Designing a nanobody against the FAD assembly factor SdhE

A surface that mixes acidic, basic and nonpolar groups poses a chemical problem: a binder must cover the nonpolar parts without stranding charges away from water or a partner. Our target, the FAD assembly factor SdhE from Chromatiaceae, presents such a surface, with glutamates and arginines set among alanines and leucines on helices and a short loop.

Target sequence: MNAIQPDANDCMTLPRLRWQCRRGMLELDELLGRFLDCGYPELSPAEQRAFVALLETADPQLHDWFMARSQPPEPSQRALIAHILAVAQAAPHPR

Starting nanobody: EVQLVESGGGLVQAGGSLRLSCVASGISVSSSILAWYRQPPGNERDWVATILARATVYADSVKGRFTVSRDNAKNTLYLQMNSLEPEDTATYYCWDDDRKIWGQGTLVTVSS

A model of the two together, with the target as the first chain:
């Protein structure tokens, strides 16, 4: 017997998620915003939940992970950081 | 109950190739976030690769040499390792991110 029922609204709304992606640092805003546009829709629901959890990371720590100054401790964090960077590099032009 | 069972490890000469398997039960490899890790002797576990629904991402140290794939009919995740180097010597683990479950590991030894 399940102790917790699934939330009927499993997906965070895009406006709320976009707000959470605005960190006030140019590098973070560009990486997260592009990923929200180009990578996030292709994630499974489980992967989307992992991305939302990643956004709870403090800005200095998140920036250090993207700059390879330290490594995320959790396996899903490591995969998502690498995936976000890959999506940013796949874009044809920075504009 | 969820289980991950790795196999295919062994002794291989530098420059050689090896394919590891991770057979899953209790989950579907097609709908799970799955990863390969490795633990070199005397060191911490290092991330190798993660397979997502529409992407596979690799650590820089293995990019171009290792390939992850899956066979949904056999519920199996694969790690194809080419151009092996002695630095690739490690116990390789399969990881299910949703359930935080490791397999038991399979040892790969690359001799020079």
């Amino acid at each position: 017997m399940n102790a917790i029922q699934p939330d009927a609204n499993d997906c965070m709304t895009l406006p709320r998620l976009r707000w959470q992606c605005r960190r006030g640092m140019l590098e973070l805003d560009e990486l997260l915003g592009r990923f929200l546009d180009c990578g996030y829709p292709e994630l499974s629901p489980a992967e989307q939940r992992a991305f939302v959890a990643l956004l709870e990371t403090a800005d200095p720590q998140l920036h250090d992970w993207f700059m390879a100054r330290s490594q995320p401790p959790e396996p899903s964090q490591r995969a998502l950081i690498a995936h976000i960077l890959a999506v940013a590099q796949a874009a044809p032009h920075p504009r | 109950e969820v289980q991950l069972v790795e196999s295919g490890g062994g002794l291989v000469q530098a420059g050689g190739s090896l394919r590891l398997s991770c057979v899953a039960s209790g989950i579907s490899v097609s709908s799970s976030i799955l990863a390969w890790y490795r633990q070199p002797p005397g060191n911490e576990r290092d991330w190798v690769a993660t397979i997502l629904a529409r992407a596979t991402v690799y650590a820089d140290s293995v990019k171009g040499r290792f390939t992850v794939s899956r066979d949904n009919a056999k519920n199996t995740l694969y790690l194809q390792m080419n151009s092996l180097e002695p630095e690739d010597t490690a116990t390789y683990y399969c990881w299910d991110d949703d359930r935080k479950i490791w397999g038991q590991g399979t040892l790969v030894t690359v001799s020079s």

Numbering is sequential along each chain, not by an antibody scheme. All structures and binding effects here come from computation, with none measured. Each mutant is built from, and compared with, the best design so far, called the incumbent. Changes are always in the binder.

1. With S31R, in CDR1, predicted affinity is higher. The starting nanobody has no reliable modelled placement, whereas the mutant settles on the target, with a backbone hydrogen bond linking its Arg31 to the target's Ser44. That bond alone does not explain why arginine helps. The mutant becomes the incumbent.

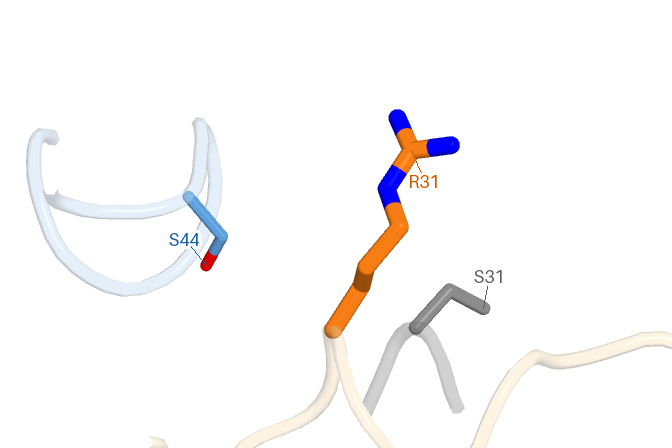
S31R beside the target's Ser44, with the old side chain gray, the new one orange and target residues blue. Dashes in these pictures mark polar contacts in a single prediction; the discussion ignores those that don't recur across predictions.

2. L52F/A53Y/A55L/D98W underperforms badly in silico and is dropped. In the incumbent's CDR2, Leu52 rests against the target's Glu47, Ala79 and Leu80, Ala53 has a backbone hydrogen bond with Glu47, and Ala55 touches His83. In CDR3, Asp98 touches the target's Ala46 and forms a salt bridge with Arg49. The mutant has no dependable binding mode. It adds bulk at four places and removes a charge, so no single change can be blamed.

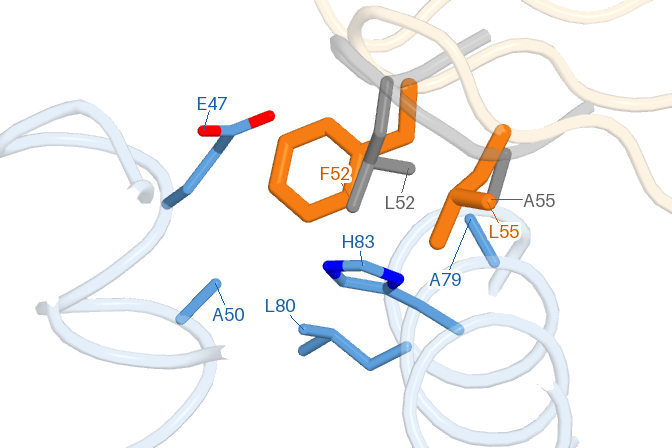
L52F and A55L with the target's Glu47, Ala50, Ala79, Leu80 and His83.

3. L52P is expected to reduce affinity greatly. Leucine spans the target's Glu47, Ala79 and Leu80, while the proline mutant cannot be placed with confidence. Proline has less reach and restricts the backbone, and either could disturb CDR2. Leu52 stays.

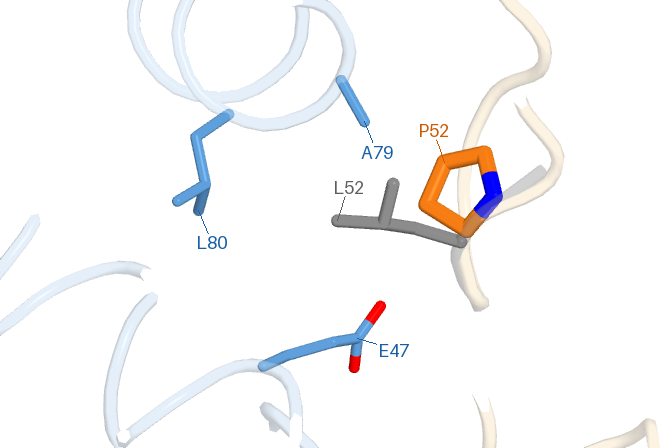
L52P with the target's Glu47, Ala79 and Leu80.

4. Predicted affinity decreases sharply with R54S. The incumbent's Arg54, in CDR2, forms a salt bridge with the target's Glu42 and leans on His83. Serine is short and neutral, and the complex becomes uncertain. This version of the loop may need a longer side chain here, and arginine is kept.

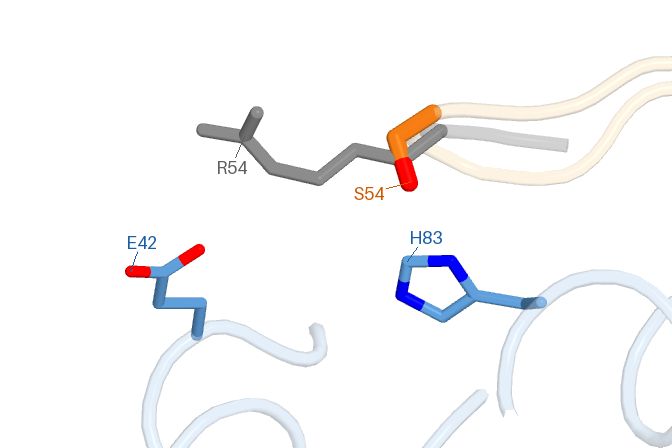
R54S laid onto the earlier design's pose, with the target's Glu42 and His83.

5. For I33W, predicted affinity is much lower. Ile33 in CDR1 lies against the target's Glu47, and with tryptophan no clear binding mode emerges. The large, rigid indole plausibly does not fit where the compact isoleucine does. The incumbent stands.

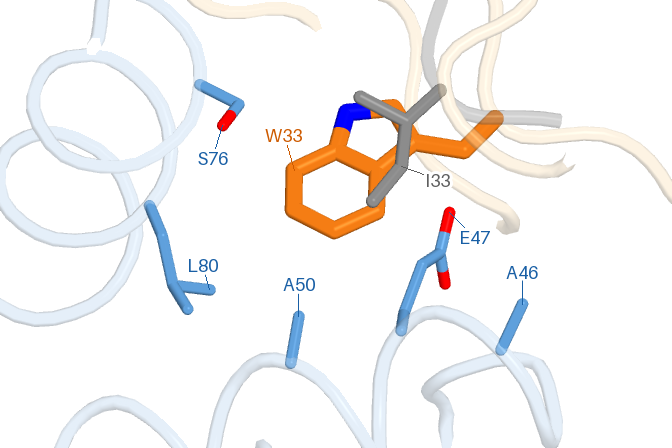
I33W with the target's Ala46, Glu47, Ala50, Ser76 and Leu80.

6. A53Y on its own underperforms in silico and is discarded. Ala53 has a backbone hydrogen bond with the target's Glu47, but the tyrosine mutant has no trustworthy placement. Among its present neighbours, the ring may shift the loop away from that bond.

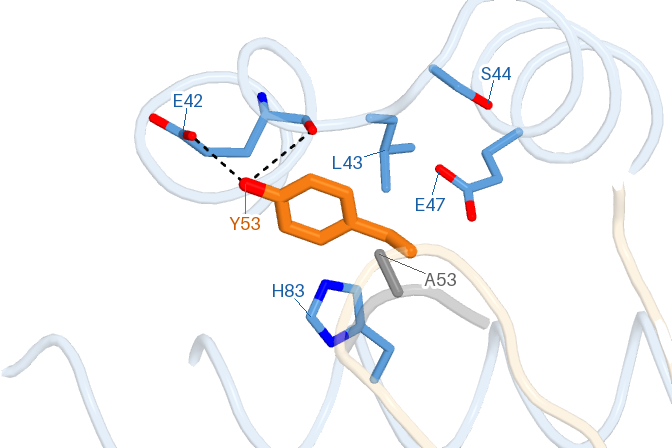
A53Y with the target's Glu42, Leu43, Ser44, Glu47 and His83.

7. R31S/I33V/A53R/V57E is expected to reduce affinity severely. The old residues all meet the target: Arg31 at Ser44, Ile33 and Ala53 at Glu47, and CDR2's Val57 at Ala79. The mutant loses its defined orientation. Undoing the first gain could be responsible, as could putting a carboxylate beside an alanine, but the effects cannot be separated. None of the changes is kept.

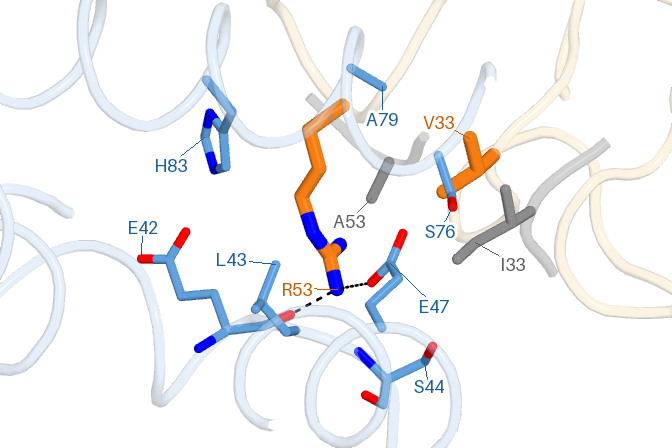
A53R and I33V with the target's Glu42, Leu43, Ser44, Glu47, Ser76, Ala79 and His83.

8. With A53H, predicted affinity decreases steeply. As with tyrosine, a binding mode that includes the backbone hydrogen bond to the target's Glu47 gives way to an uncertain one. The loop as it stands seems to accommodate a ring poorly, so the incumbent keeps Ala53.

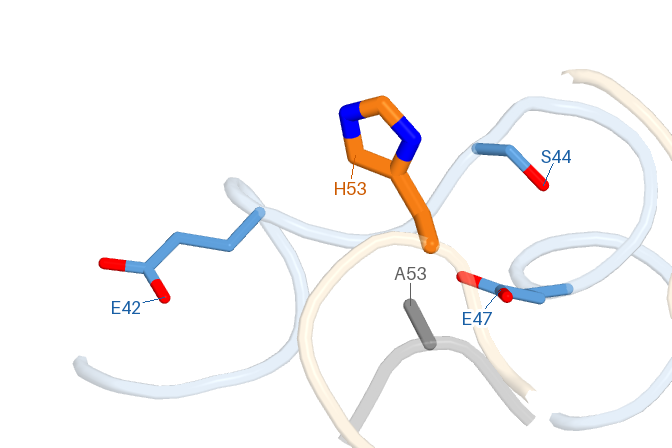
A53H with the target's Glu42, Ser44 and Glu47.

9. D98I has lower predicted affinity than the incumbent. Aspartate touches the target's Ala46 and pairs with Arg49. Isoleucine could offer nonpolar contact but cannot balance arginine's charge, which may be why the mutant finds no convincing placement. Asp98 remains.

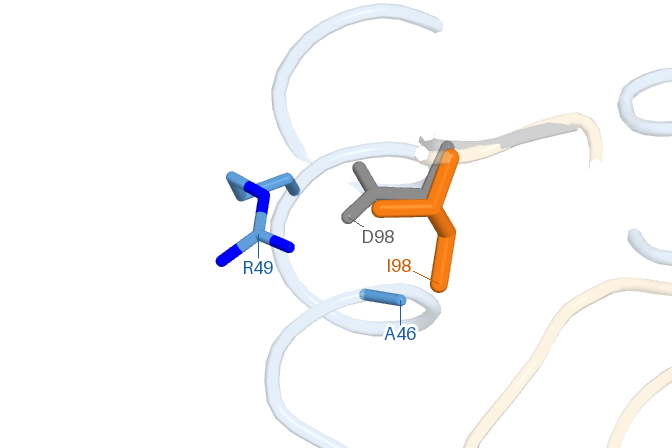
D98I laid onto the earlier design's pose, with the target's Ala46 and Arg49.

10. L52Y/V57I/D97E/D98L underperforms by a wide margin in silico. It alters Leu52 and Val57, which share the target's Ala79, lengthens CDR3's Asp97, which hydrogen bonds to the target's Ser76, and removes the partner of Arg49. No reliable complex results. Losing the salt bridge is one plausible cause among several, and the whole set is dropped.

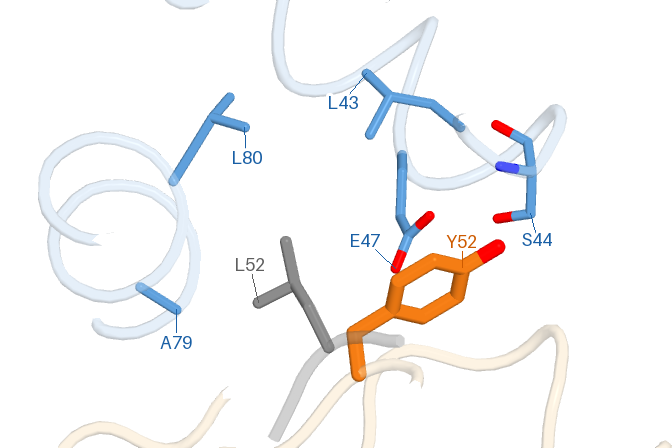
L52Y laid onto the earlier design's pose, with the target's Leu43, Ser44, Glu47, Ala79 and Leu80.

11. Predicted affinity is far lower with D98Y. Tyrosine can hydrogen bond to arginine or stack against it, yet the mutant has no settled position on the target. A neutral ring apparently cannot stand in for the small carboxylate next to the target's Ala46 and Arg49. The incumbent is retained.

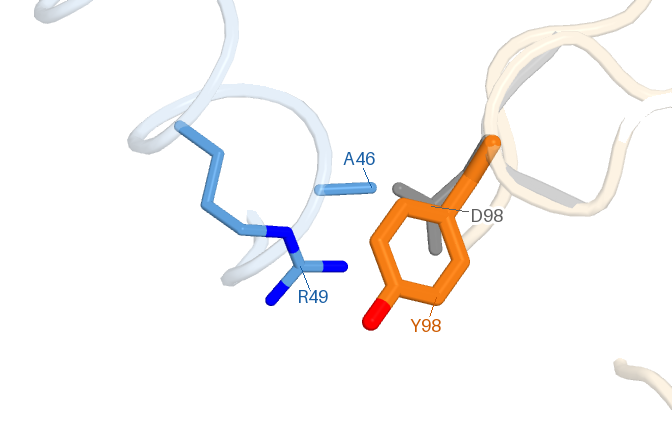
D98Y laid onto the earlier design's pose, with the target's Ala46 and Arg49.

12. D98P is expected to reduce affinity drastically, and it too is discarded. The salt bridge to the target's Arg49 is no longer possible, and the placement is again unresolved. Proline may also distort CDR3, but isoleucine, tyrosine and proline all lack a negative charge, which is the simplest common explanation.

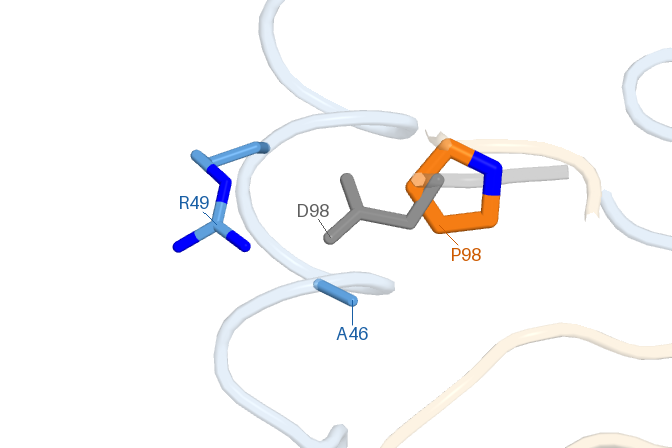
D98P with the target's Ala46 and Arg49.

13. With R99K, in CDR3, predicted affinity increases. Arg99 has no persistent contact with the target, while Lys99 lies near the target's Arg49. Like charges normally repel, so the contacts do not account for the gain. This mutant becomes the incumbent.

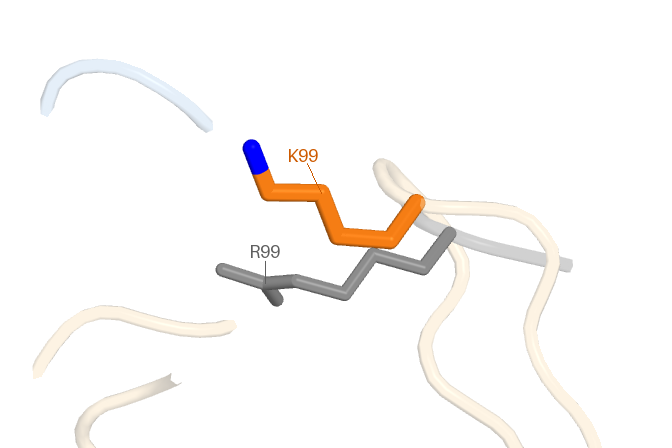
R99K, with no target residue close enough to be drawn.

14. R54S, now in the Lys99 background, underperforms heavily in silico. Once more, giving up arginine's contacts with the target's Glu42 and His83 leaves the complex ill defined. The CDR3 change does not make serine tolerable here, and Arg54 stays.

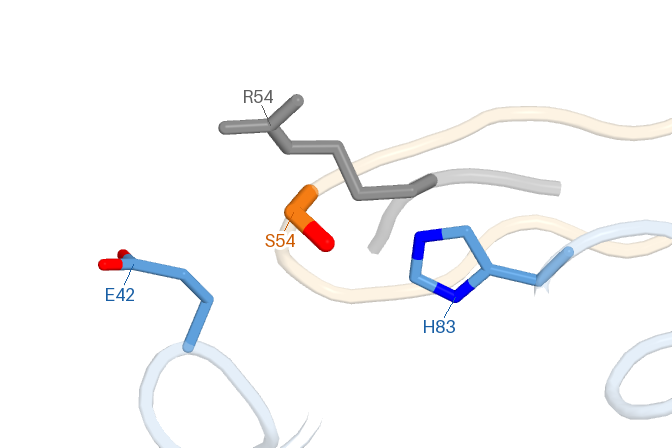
R54S with the target's Glu42 and His83.

15. T56K, in CDR2, is expected to enhance affinity. Neither threonine nor lysine holds a lasting contact with the target, but the neighbours rearrange. The binder's Ala53 now touches the target's His83, while Arg54 loses both that contact and its salt bridge to Glu42. The benefit is presumably indirect, and that salt bridge is evidently dispensable in this setting. Lys56 joins the incumbent.

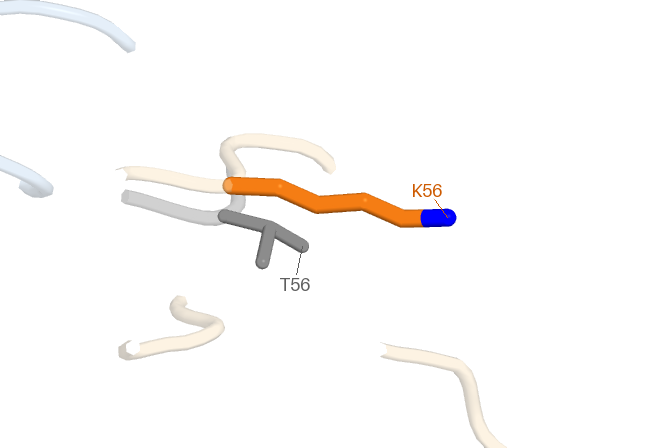
T56K, with no target residue near enough to be drawn.

16. R31H/T50L/A53H/R54L outperforms the incumbent in silico and replaces it. His31 preserves Arg31's contact and backbone hydrogen bond with the target's Ser44. In CDR2, Thr50 only grazes the target's Pro75, Ser76 and Ala79, whereas Leu50 sits firmly against Pro75 and Ser76. His53 keeps the backbone bond to Glu47 and the contact with His83, and also reaches Glu42 and Leu43. Arg54 only brushes His83 by now, Leu54 makes no regular contact, and the binder's Ala55 loses touch with His83. Broader packing may explain the gain, though no one change can take the credit. Since A53H alone was harmful in an earlier background, its effect seems to depend on its neighbours.

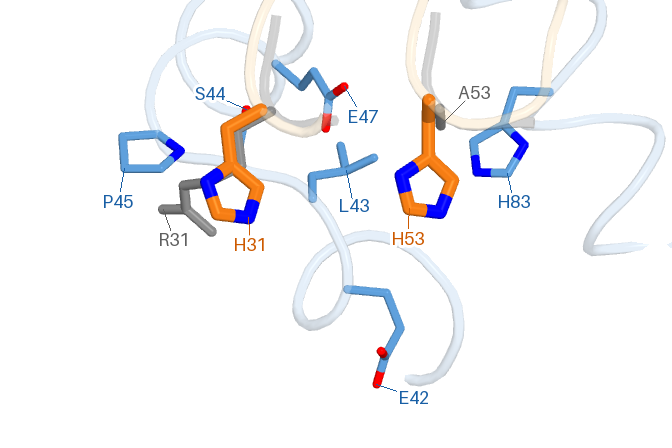
A53H and R31H with the target's Glu42, Leu43, Ser44, Pro45, Glu47 and His83.

17. When L52P is made in this remodelled loop, predicted affinity decreases greatly. Leu52 still covers the target's Glu47, Ala79 and Leu80, and proline again leaves no credible binding mode. The same result in two backgrounds suggests a lasting need for leucine's reach or backbone freedom. The incumbent holds.

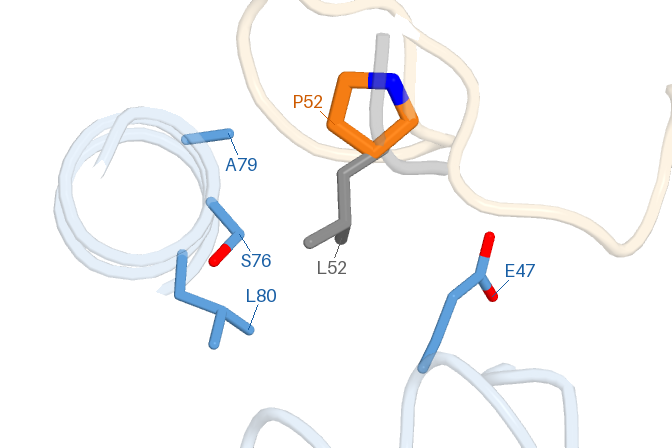
L52P laid onto the earlier design's pose, with the target's Glu47, Ser76, Ala79 and Leu80.

The best design overall is mutant 16, which differs from the start by S31H/T50L/A53H/R54L/T56K/R99K. Its predicted affinity is far higher than that of the starting nanobody, and its interface is modelled with confidence.

Final sequence: EVQLVESGGGLVQAGGSLRLSCVASGISVSHSILAWYRQPPGNERDWVALILHLAKVYADSVKGRFTVSRDNAKNTLYLQMNSLEPEDTATYYCWDDDKKIWGQGTLVTVSS

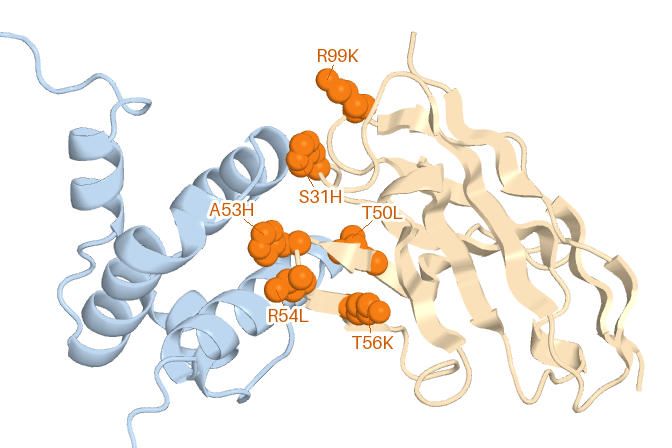
The whole final complex, with the target pale blue, the binder pale orange and side chains that differ from the start as orange spheres.

What does this target want from a binder? The predictions favor a largely nonpolar surface of moderately sized side chains. Leu52 is central, bridging the target's Glu47, Ala79 and Leu80, while Ile33 also rests against Glu47. The binder's Leu50 covers the target's Pro75 and Ser76, framework Trp47 meets Pro75, and Ala55 and Val57 both touch Ala79, with Val57 also reaching Arg78.

Around this core, the predictions favor a few polar contacts, above all the small, negative Asp98 paired with the target's Arg49. Position 31 makes its backbone bond with the target's Ser44 as either arginine or histidine. Position 53 has one with Glu47, and histidine adds packing there, though it is favored only in the remodelled loop. The lysines at binder positions 56 and 99 help for reasons the contacts leave open.

The predictions argue against proline at 52, tryptophan at 33, a neutral residue at 98, and a ring at 53 in the original loop. They also disfavor serine at 54 where Arg54 still pairs with the target's Glu42. Within CDR2, each preference is best judged together with the residues around it.